Fitting a nanobody to a ribonuclease P protein

The nanobody covers a surface of the betaproteobacterial ribonuclease P protein component where strands, a neighbouring loop and the end of the chain meet. This surface mixes hydrophobic side chains with polar and charged groups.

Target sequence: MNSARISELLKTRPKTSLYWGLYSVGAQEGAKPDLGIAVAKKLAKRAVDRNRLKRMIRAMIWTAQATTLNSDVVVKLKKPVGRNTRGRLRKKEKELLRSQIQGLI

Starting nanobody: DVQLVESGGGLVQAGGSLRLSCAASGFALSTANMYWGRQAPGKGREWVSFISKKGKRIAYASSVKGRFTISRDNAKNTLYLQMNNLKPEDTALYYCAKQEGNFPFMSDASWGQGTQVTVSS

Predicted structure:
Amino acid sequence: MNSARISELLKTRPKTSLYWGLYSVGAQEGAKPDLGIAVAKKLAKRAVDRNRLKRMIRAMIWTAQATTLNSDVVVKLKKPVGRNTRGRLRKKEKELLRSQIQGLI
Amino acid sequence: DVQLVESGGGLVQAGGSLRLSCAASGFALSTANMYWGRQAPGKGREWVSFISKKGKRIAYASSVKGRFTISRDNAKNTLYLQMNNLKPEDTALYYCAKQEGNFPFMSDASWGQGTQVTVSS
Repeated sequence: MNSARISELLKTRPKTSLYWGLYSVGAQEGAKPDLGIAVAKKLAKRAVDRNRLKRMIRAMIWTAQATTLNSDVVVKLKKPVGRNTRGRLRKKEKELLRSQIQGLI
Repeated sequence: DVQLVESGGGLVQAGGSLRLSCAASGFALSTANMYWGRQAPGKGREWVSFISKKGKRIAYASSVKGRFTISRDNAKNTLYLQMNNLKPEDTALYYCAKQEGNFPFMSDASWGQGTQVTVSS
């Protein structure tokens, strides 16, 4: 999903948890539904951790069948990761973040 | 009030066919994205098929692609699922569902009570 479309979805009303915003609008008729992921560098400073979160989000949203429906979806990180671990995303924190997405889908 | 009433389930031998119907009331089918979903005993609900409100986008789960066909009759306000070459693993309670709002997740949909499909070997 390109950045202009992500920005468009981010103007809509989300479903939220402590760490996540989940945004959705109807896909264009005949177009394949798409997934955007907004994990800001200031909230997840390490590239490896941003990529781990993106892979997790893609796997979860794909399994929840968002890509087979008539809606575009954006998942946005709302809070910093690694607050107590010098900016590093540890396994325990990642599972918390996973559970919060699971509760929204 | 939105109501969805599924019918057409039953017991069928493997390789057989069934056609499910979903009678909708409280809204026009032409205004809503619609699904078929199913739930096998002891398992979570899974999506099976999708049709967009304008009918231009149709999708199937990989496990049923080529065997199942979703369709609708807007004049009768009825959604259909034609199920061919049925397998024992297709045994489940089958639901039709209406997408609510813009969220594409099954947890956000309005569901009917379901119709049982049992496929014997």

Every structure here, and every gain or loss, is computed rather than measured. Residues are numbered sequentially along each chain, without an antibody scheme. Each trial makes swaps in the parent sequence, meaning the best binder so far, and is judged against it.

Is complex formation predicted to be favoured or disfavoured by Phe105Ile? This phenylalanine, in the binder's third binding loop (CDR3), sits among target Leu22, Ile61, Ala64, Val73 and Ile105. Formation is disfavoured, and no reliable pose emerges. Isoleucine is also hydrophobic, but it probably fills this patch less well than a broad ring.

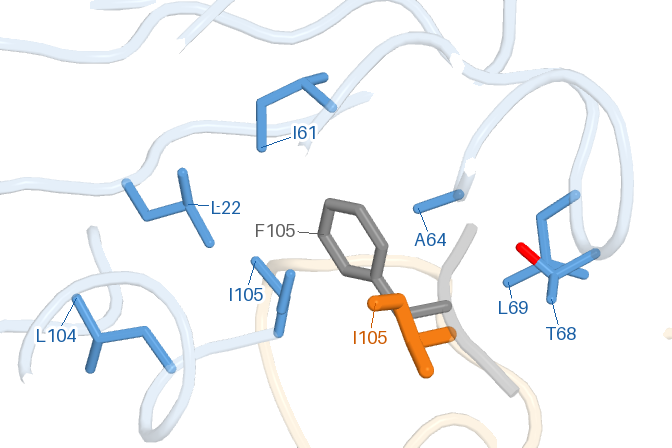
Phe105Ile is shown near target Leu22, Ile61 and Ala64, with the old side chain gray, the new one orange and target residues blue. The close-ups each come from a single predicted structure, whose polar contacts are dashed; the description keeps to bonds found in a majority of the models.

Can Thr31Ser/Asn33Tyr/Pro104Ile/Ser107Pro be regarded as beneficial for engaging the target? In CDR1, Thr31 has no lasting contact and Asn33 grazes target Asn70. In CDR3, Pro104 rests on target Leu69, Ser71 and Val73, and Ser107 hydrogen-bonds to the backbone of target Ile105. No, the set is predicted to be detrimental. The binder's placement is uncertain, perhaps because removing one proline and adding another reshapes CDR3.

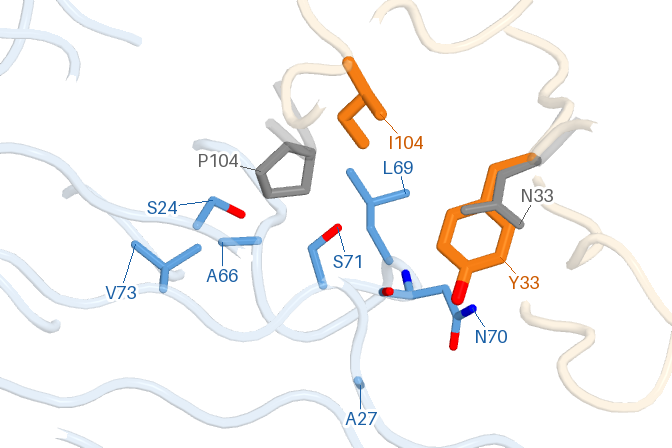
Pro104Ile and Asn33Tyr are overlaid on the parent pose near target Leu69, Asn70 and Ser71.

Is predicted binding impaired by Phe103Asn/Phe105Asn? In CDR3, Phe103 lies against target Lys15, Leu22, Tyr23 and Ser24, while Phe105 occupies the hydrophobic patch. Yes, it is impaired, and the model finds no dependable arrangement. Small polar amides probably cannot replace the surface these rings bury.

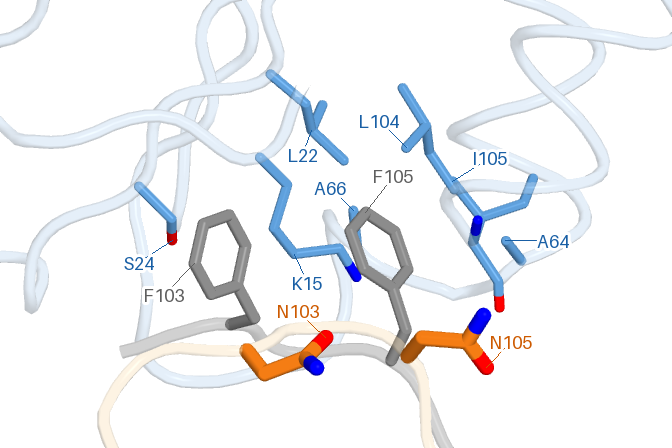
Phe103Asn/Phe105Asn is overlaid on the parent pose near target Lys15, Leu22 and Ala64.

In the model, does Ser107Lys tighten or loosen the complex? The binder's serine bonds to the backbone of Ile105, the target's last residue. The swap tightens the modelled complex and joins the parent sequence. Lys107 hydrogen-bonds to the backbone of target Gly103 and lies against target Ile105. Its length probably lets the amine reach the end of the helix while its carbon chain covers nonpolar surface.

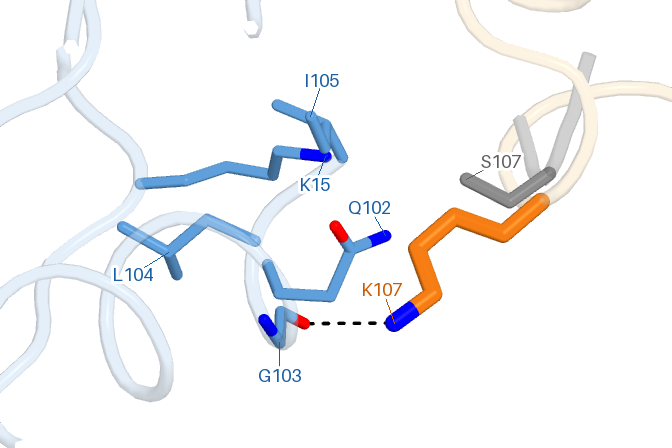
Ser107Lys is shown with target Gln102, Gly103, Leu104 and Ile105.

Does Asn102Asp/Lys107Pro reduce predicted affinity? The backbone of CDR3 Asn102 bonds to target Ser24, and Lys107 holds target Gly103 and Ile105. Yes, predicted affinity falls sharply, with no trustworthy pose. Proline cannot donate lysine's hydrogen bond and may bend the loop, though aspartate's negative charge could also contribute.

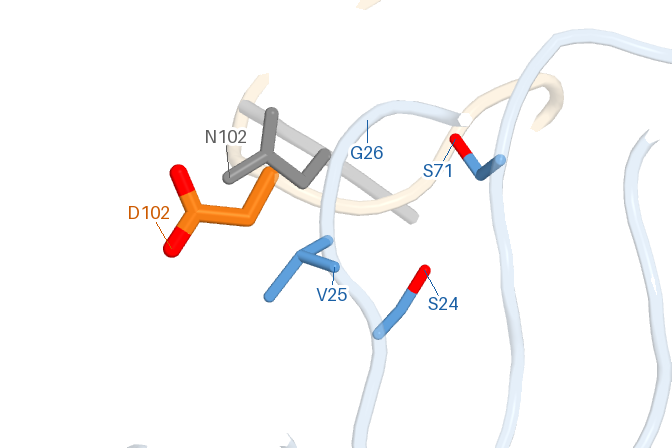
Asn102Asp is overlaid on the parent pose near target Ser24, Val25 and Ser71.

Is the modelled complex favoured or disfavoured by Tyr35Arg/Phe50Tyr/Asn102Pro/Pro104His? CDR1 Tyr35 hydrogen-bonds to target Asn70, which CDR2 Phe50 also touches. Binder Asn102 bonds to target Ser24, and Pro104 meets target Ser71 and Val73. The complex is strongly disfavoured and its geometry unresolved. Among several possible causes, proline at 102 lacks a backbone amide hydrogen and may disturb bonding to the target strand.

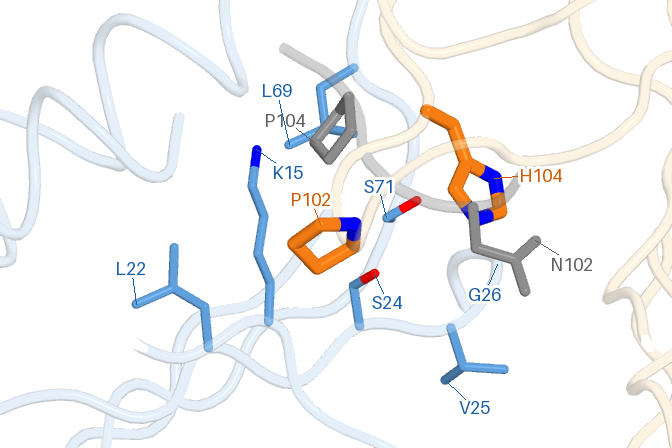
Pro104His and Asn102Pro are shown near target Ser24, Leu69 and Ser71.

Can Asp108Glu be considered beneficial? This CDR3 aspartate forms a salt bridge with target Lys15. No, it is predicted to be highly detrimental, and the binder cannot be placed with confidence. The charge is unchanged, so the extra methylene may put the carboxylate where it is poorly accommodated.

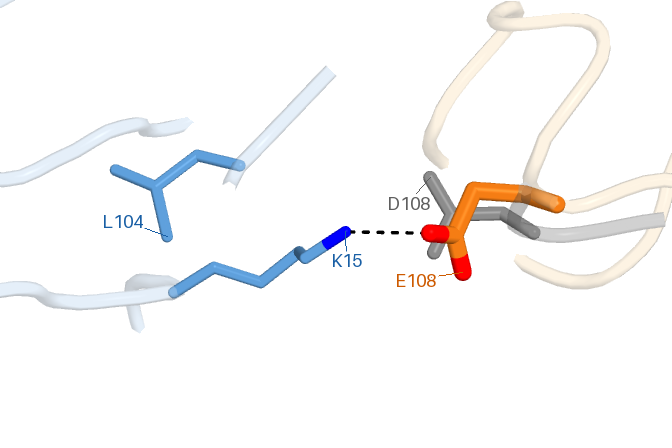
Asp108Glu is shown with target Lys15 and Leu104.

Is computed binding impaired by Asn33Ser/Arg57Pro/Phe103Leu/Asp108Ser? Binder Asn33 brushes target Asn70, and CDR2 Arg57 brushes target Leu69 and Asn70. Binder Phe103 covers the target's Leu22 to Ser24 strand and Lys15, the partner of binder Asp108. Yes, it is severely impaired, leaving no clear pose. Losing the ring and salt bridge together is a plausible cause, although proline could also distort CDR2.

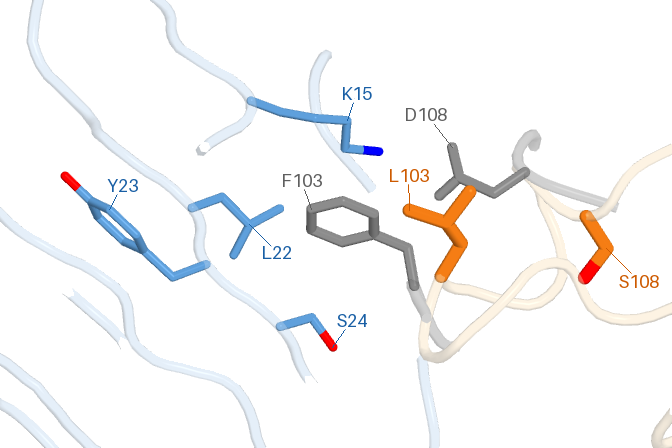
Phe103Leu and Asp108Ser are overlaid on the parent pose near target Lys15, Leu22 and Tyr23.

Does Gln99Ser/Phe105Tyr tighten or loosen the modelled complex? CDR3 Gln99 hydrogen-bonds to target Asn70, and Phe105 fills the hydrophobic patch. The pair loosens it greatly, and the new contacts are uncertain. Tyrosine may bury a hydroxyl without a partner, and serine may be too short to reach target Asn70.

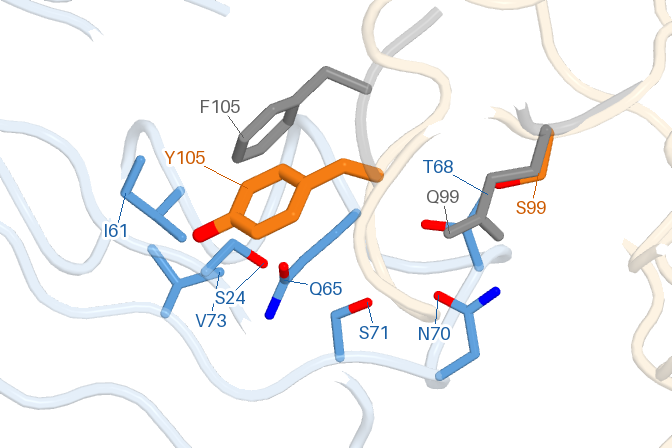
Gln99Ser/Phe105Tyr is overlaid on the parent pose near target Ile61, Asn70 and Val73.

Does Ala32Ser/Asn102Lys/Phe103Tyr/Met106Tyr lower the expected affinity? CDR1 Ala32 and CDR3 Met106 have no persistent contacts, while binder Asn102 and Phe103 meet the strand around target Ser24. Yes, expected affinity drops steeply, with no settled pose. Added charge and bulk beside the strand may spoil the fit, but no swap can be singled out.

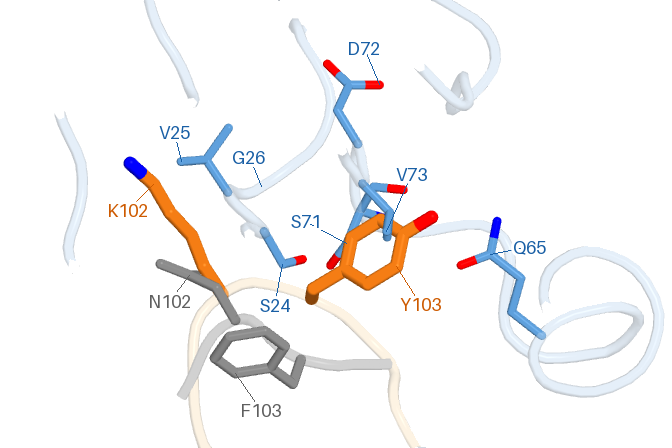
Phe103Tyr and Asn102Lys are overlaid on the parent pose near target Ser24, Val25 and Ser71.

Is complex formation favoured or disfavoured by Arg57Leu/Phe105Pro? Binder Arg57 skims target Leu69 and Asn70, whereas Phe105 nestles in the hydrophobic patch. Formation is predicted to be heavily disfavoured, and no convincing arrangement appears. Proline removes the ring and constrains the backbone, making it the likelier cause.

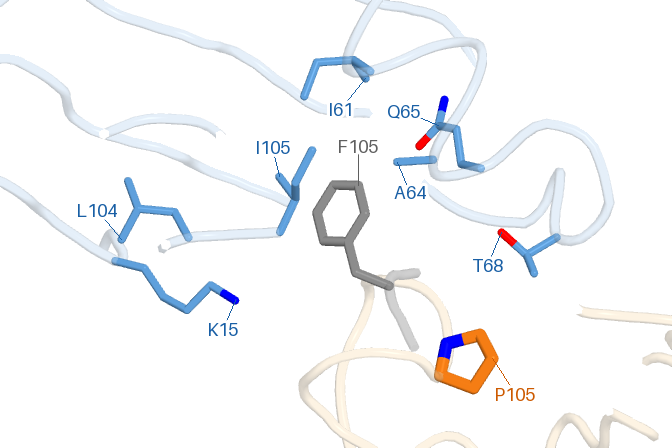
Phe105Pro is overlaid on the parent pose near target Ile61, Ala64 and Ile105.

Can Lys54Tyr/Arg57Phe be regarded as helpful for engagement? In CDR2, Lys54 has no regular target partner and Arg57 only grazes target Leu69 and Asn70. No, the pair is predicted to be very detrimental, with an uncertain pose. Positive charges give way to aromatic rings, but the sparse contacts do not explain so large a loss.

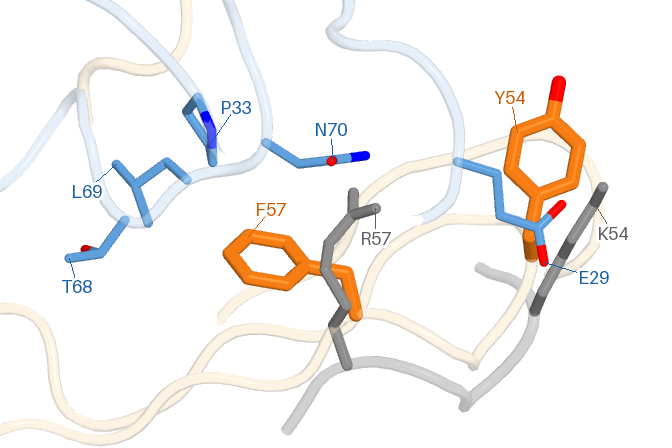
Lys54Tyr/Arg57Phe is shown near target Glu29, Pro33, Leu69 and Asn70.

Is predicted binding impaired by Lys54Gly/Asn102Lys/Phe103Tyr/Pro104Ile? Binder Lys54 makes no stable contact, Asn102 and Phe103 meet the strand around target Ser24, and Pro104 rests on target Ser71 and Val73. Yes, it is badly impaired, and placement is unreliable. Changing consecutive CDR3 residues probably disrupts the shape that matches the target strands.

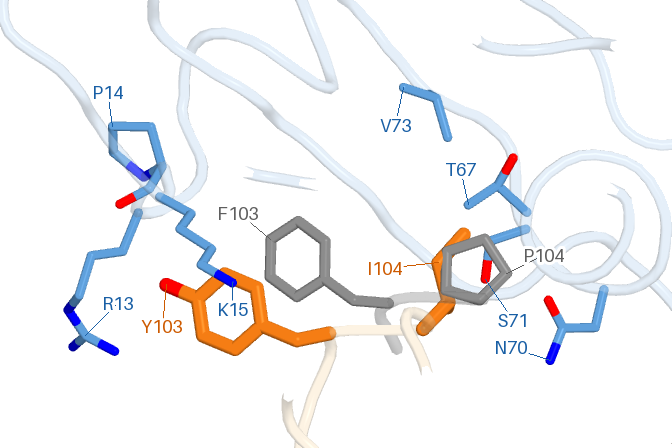
Phe103Tyr and Pro104Ile are shown near target Lys15, Ser71 and Val73.

In the model, does Arg57Lys/Lys107Tyr tighten or loosen the complex? Binder Arg57 lightly touches target Leu69 and Asn70, while Lys107 engages target Gly103 and Ile105. The modelled complex loosens markedly and has no well-defined pose. Position 57 keeps its charge, so suspicion falls more on tyrosine, whose rigid ring may not reproduce lysine's flexible reach.

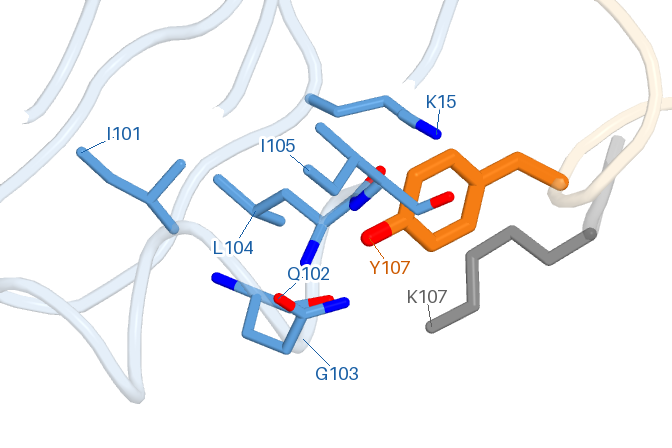
Lys107Tyr is overlaid on the parent pose near target Gln102, Gly103 and Ile105.

Does Phe50Thr/Ala59His/Asp108Gln/Ala109Leu reduce predicted affinity? Binder Phe50 leans on target Asn70 and Asp108 pairs with target Lys15, while CDR2 Ala59 and CDR3 Ala109 lack lasting contacts. No, predicted affinity increases, and all four swaps enter the parent sequence.

Binder Gln108 lies against target Lys15 and hydrogen-bonds to the backbone of target Leu104. His59 grazes target Thr67 and Thr68, while binder Thr50 and Leu109 have no regular partners. Binder Met106 gains a backbone-to-backbone hydrogen bond with target Ile105, and Lys107 trades its bond to target Gly103 for packing. A closer fit to the target's tail may outweigh the lost salt bridge, though no swap is isolated. Glutamine is about as long as glutamate, so length alone is unlikely to explain the earlier loss at 108.

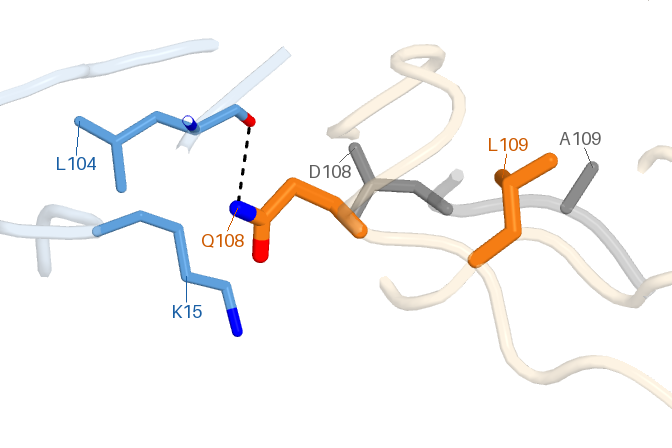
Asp108Gln and Ala109Leu are shown with target Lys15 and Leu104.

Is complex formation predicted to be favoured or disfavoured by Asn33Tyr/Arg57Gln? Binder Asn33 now rests on target Leu69, and Arg57 skims target Leu69 and Asn70. Formation is favoured, and both swaps are kept. Tyr33 lies against target Asn70, binder Gln99 regains its hydrogen bond to that residue, and Gln57 makes no lasting contact. The ring may help seat the target loop, though either swap could contribute. Tyr33 also appeared in a losing set, which suggests that its companions or context mattered there.

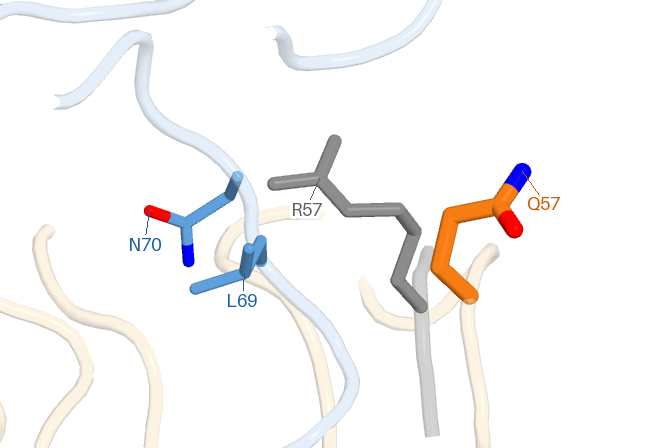
Arg57Gln is shown with target Leu69 and Asn70.

Can His59Ala/Met106Gly be regarded as beneficial? Binder His59 now presses on target Thr68, while Met106 touches target Gln65 and bonds through its backbone to target Ile105. No, the pair is predicted to be strongly detrimental, with no secure pose. Both swaps remove packing surface, and glycine may make CDR3 too flexible. Earlier parent sequences tolerated Ala59, which points tentatively to the glycine.

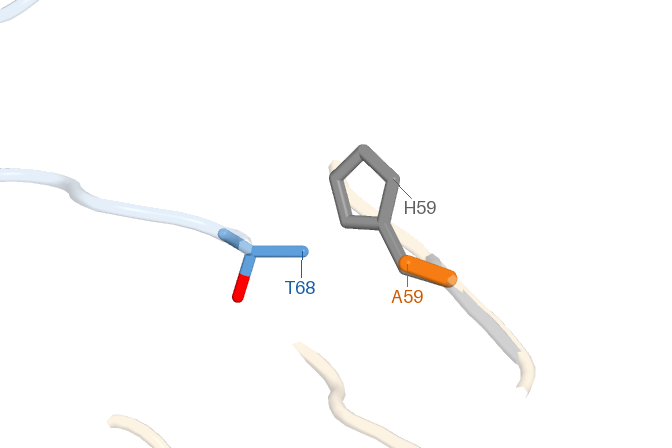
His59Ala is overlaid on the parent pose beside target Thr68.

The best design overall carries Asn33Tyr/Phe50Thr/Arg57Gln/Ala59His/Ser107Lys/Asp108Gln/Ala109Leu. It is predicted to be far better than the start, with moderate confidence in its interface.

Final nanobody: DVQLVESGGGLVQAGGSLRLSCAASGFALSTAYMYWGRQAPGKGREWVSTISKKGKQIHYASSVKGRFTISRDNAKNTLYLQMNNLKPEDTALYYCAKQEGNFPFMKQLSWGQGTQVTVSS

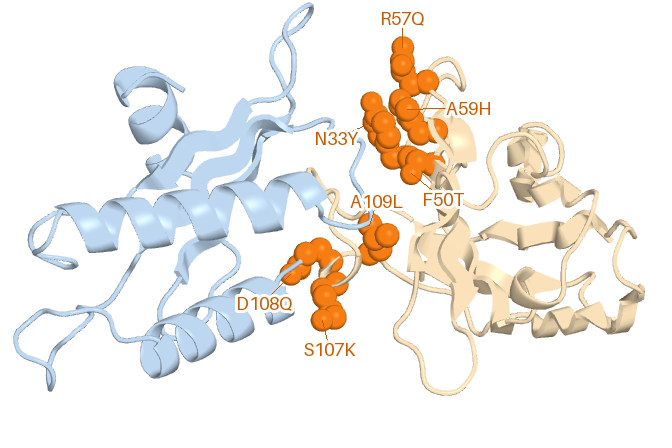
The whole final complex is shown with the target pale blue, the binder pale orange and side chains that differ from the start as orange spheres.

The predictions favour an interface carried by the binder's CDR3. Its core is Phe103 against the target strand and Phe105 in the hydrophobic patch, supported by the backbone bonds of Asn102 and the compact ring of Pro104. Along the target's tail they favour methionine at binder position 106, a long, flexible lysine at 107 and a neutral glutamine at 108. In the final model these bond to the backbones of target Ile105, Gln102 and Leu104 respectively, and only the lysine's benefit is shown by a lone swap. At the rim, binder Tyr33 and Gln99 meet target Asn70, His59 meets target Thr68, and framework Trp47 covers target Gln65 and Ala66.

The predictions argue directly against isoleucine at binder position 105 and glutamate at 108. Less certainly, because the swaps came in groups, they discourage other replacements from 102 to 105, glycine or tyrosine at 106, proline or tyrosine at 107, and paired aromatic rings at 54 and 57.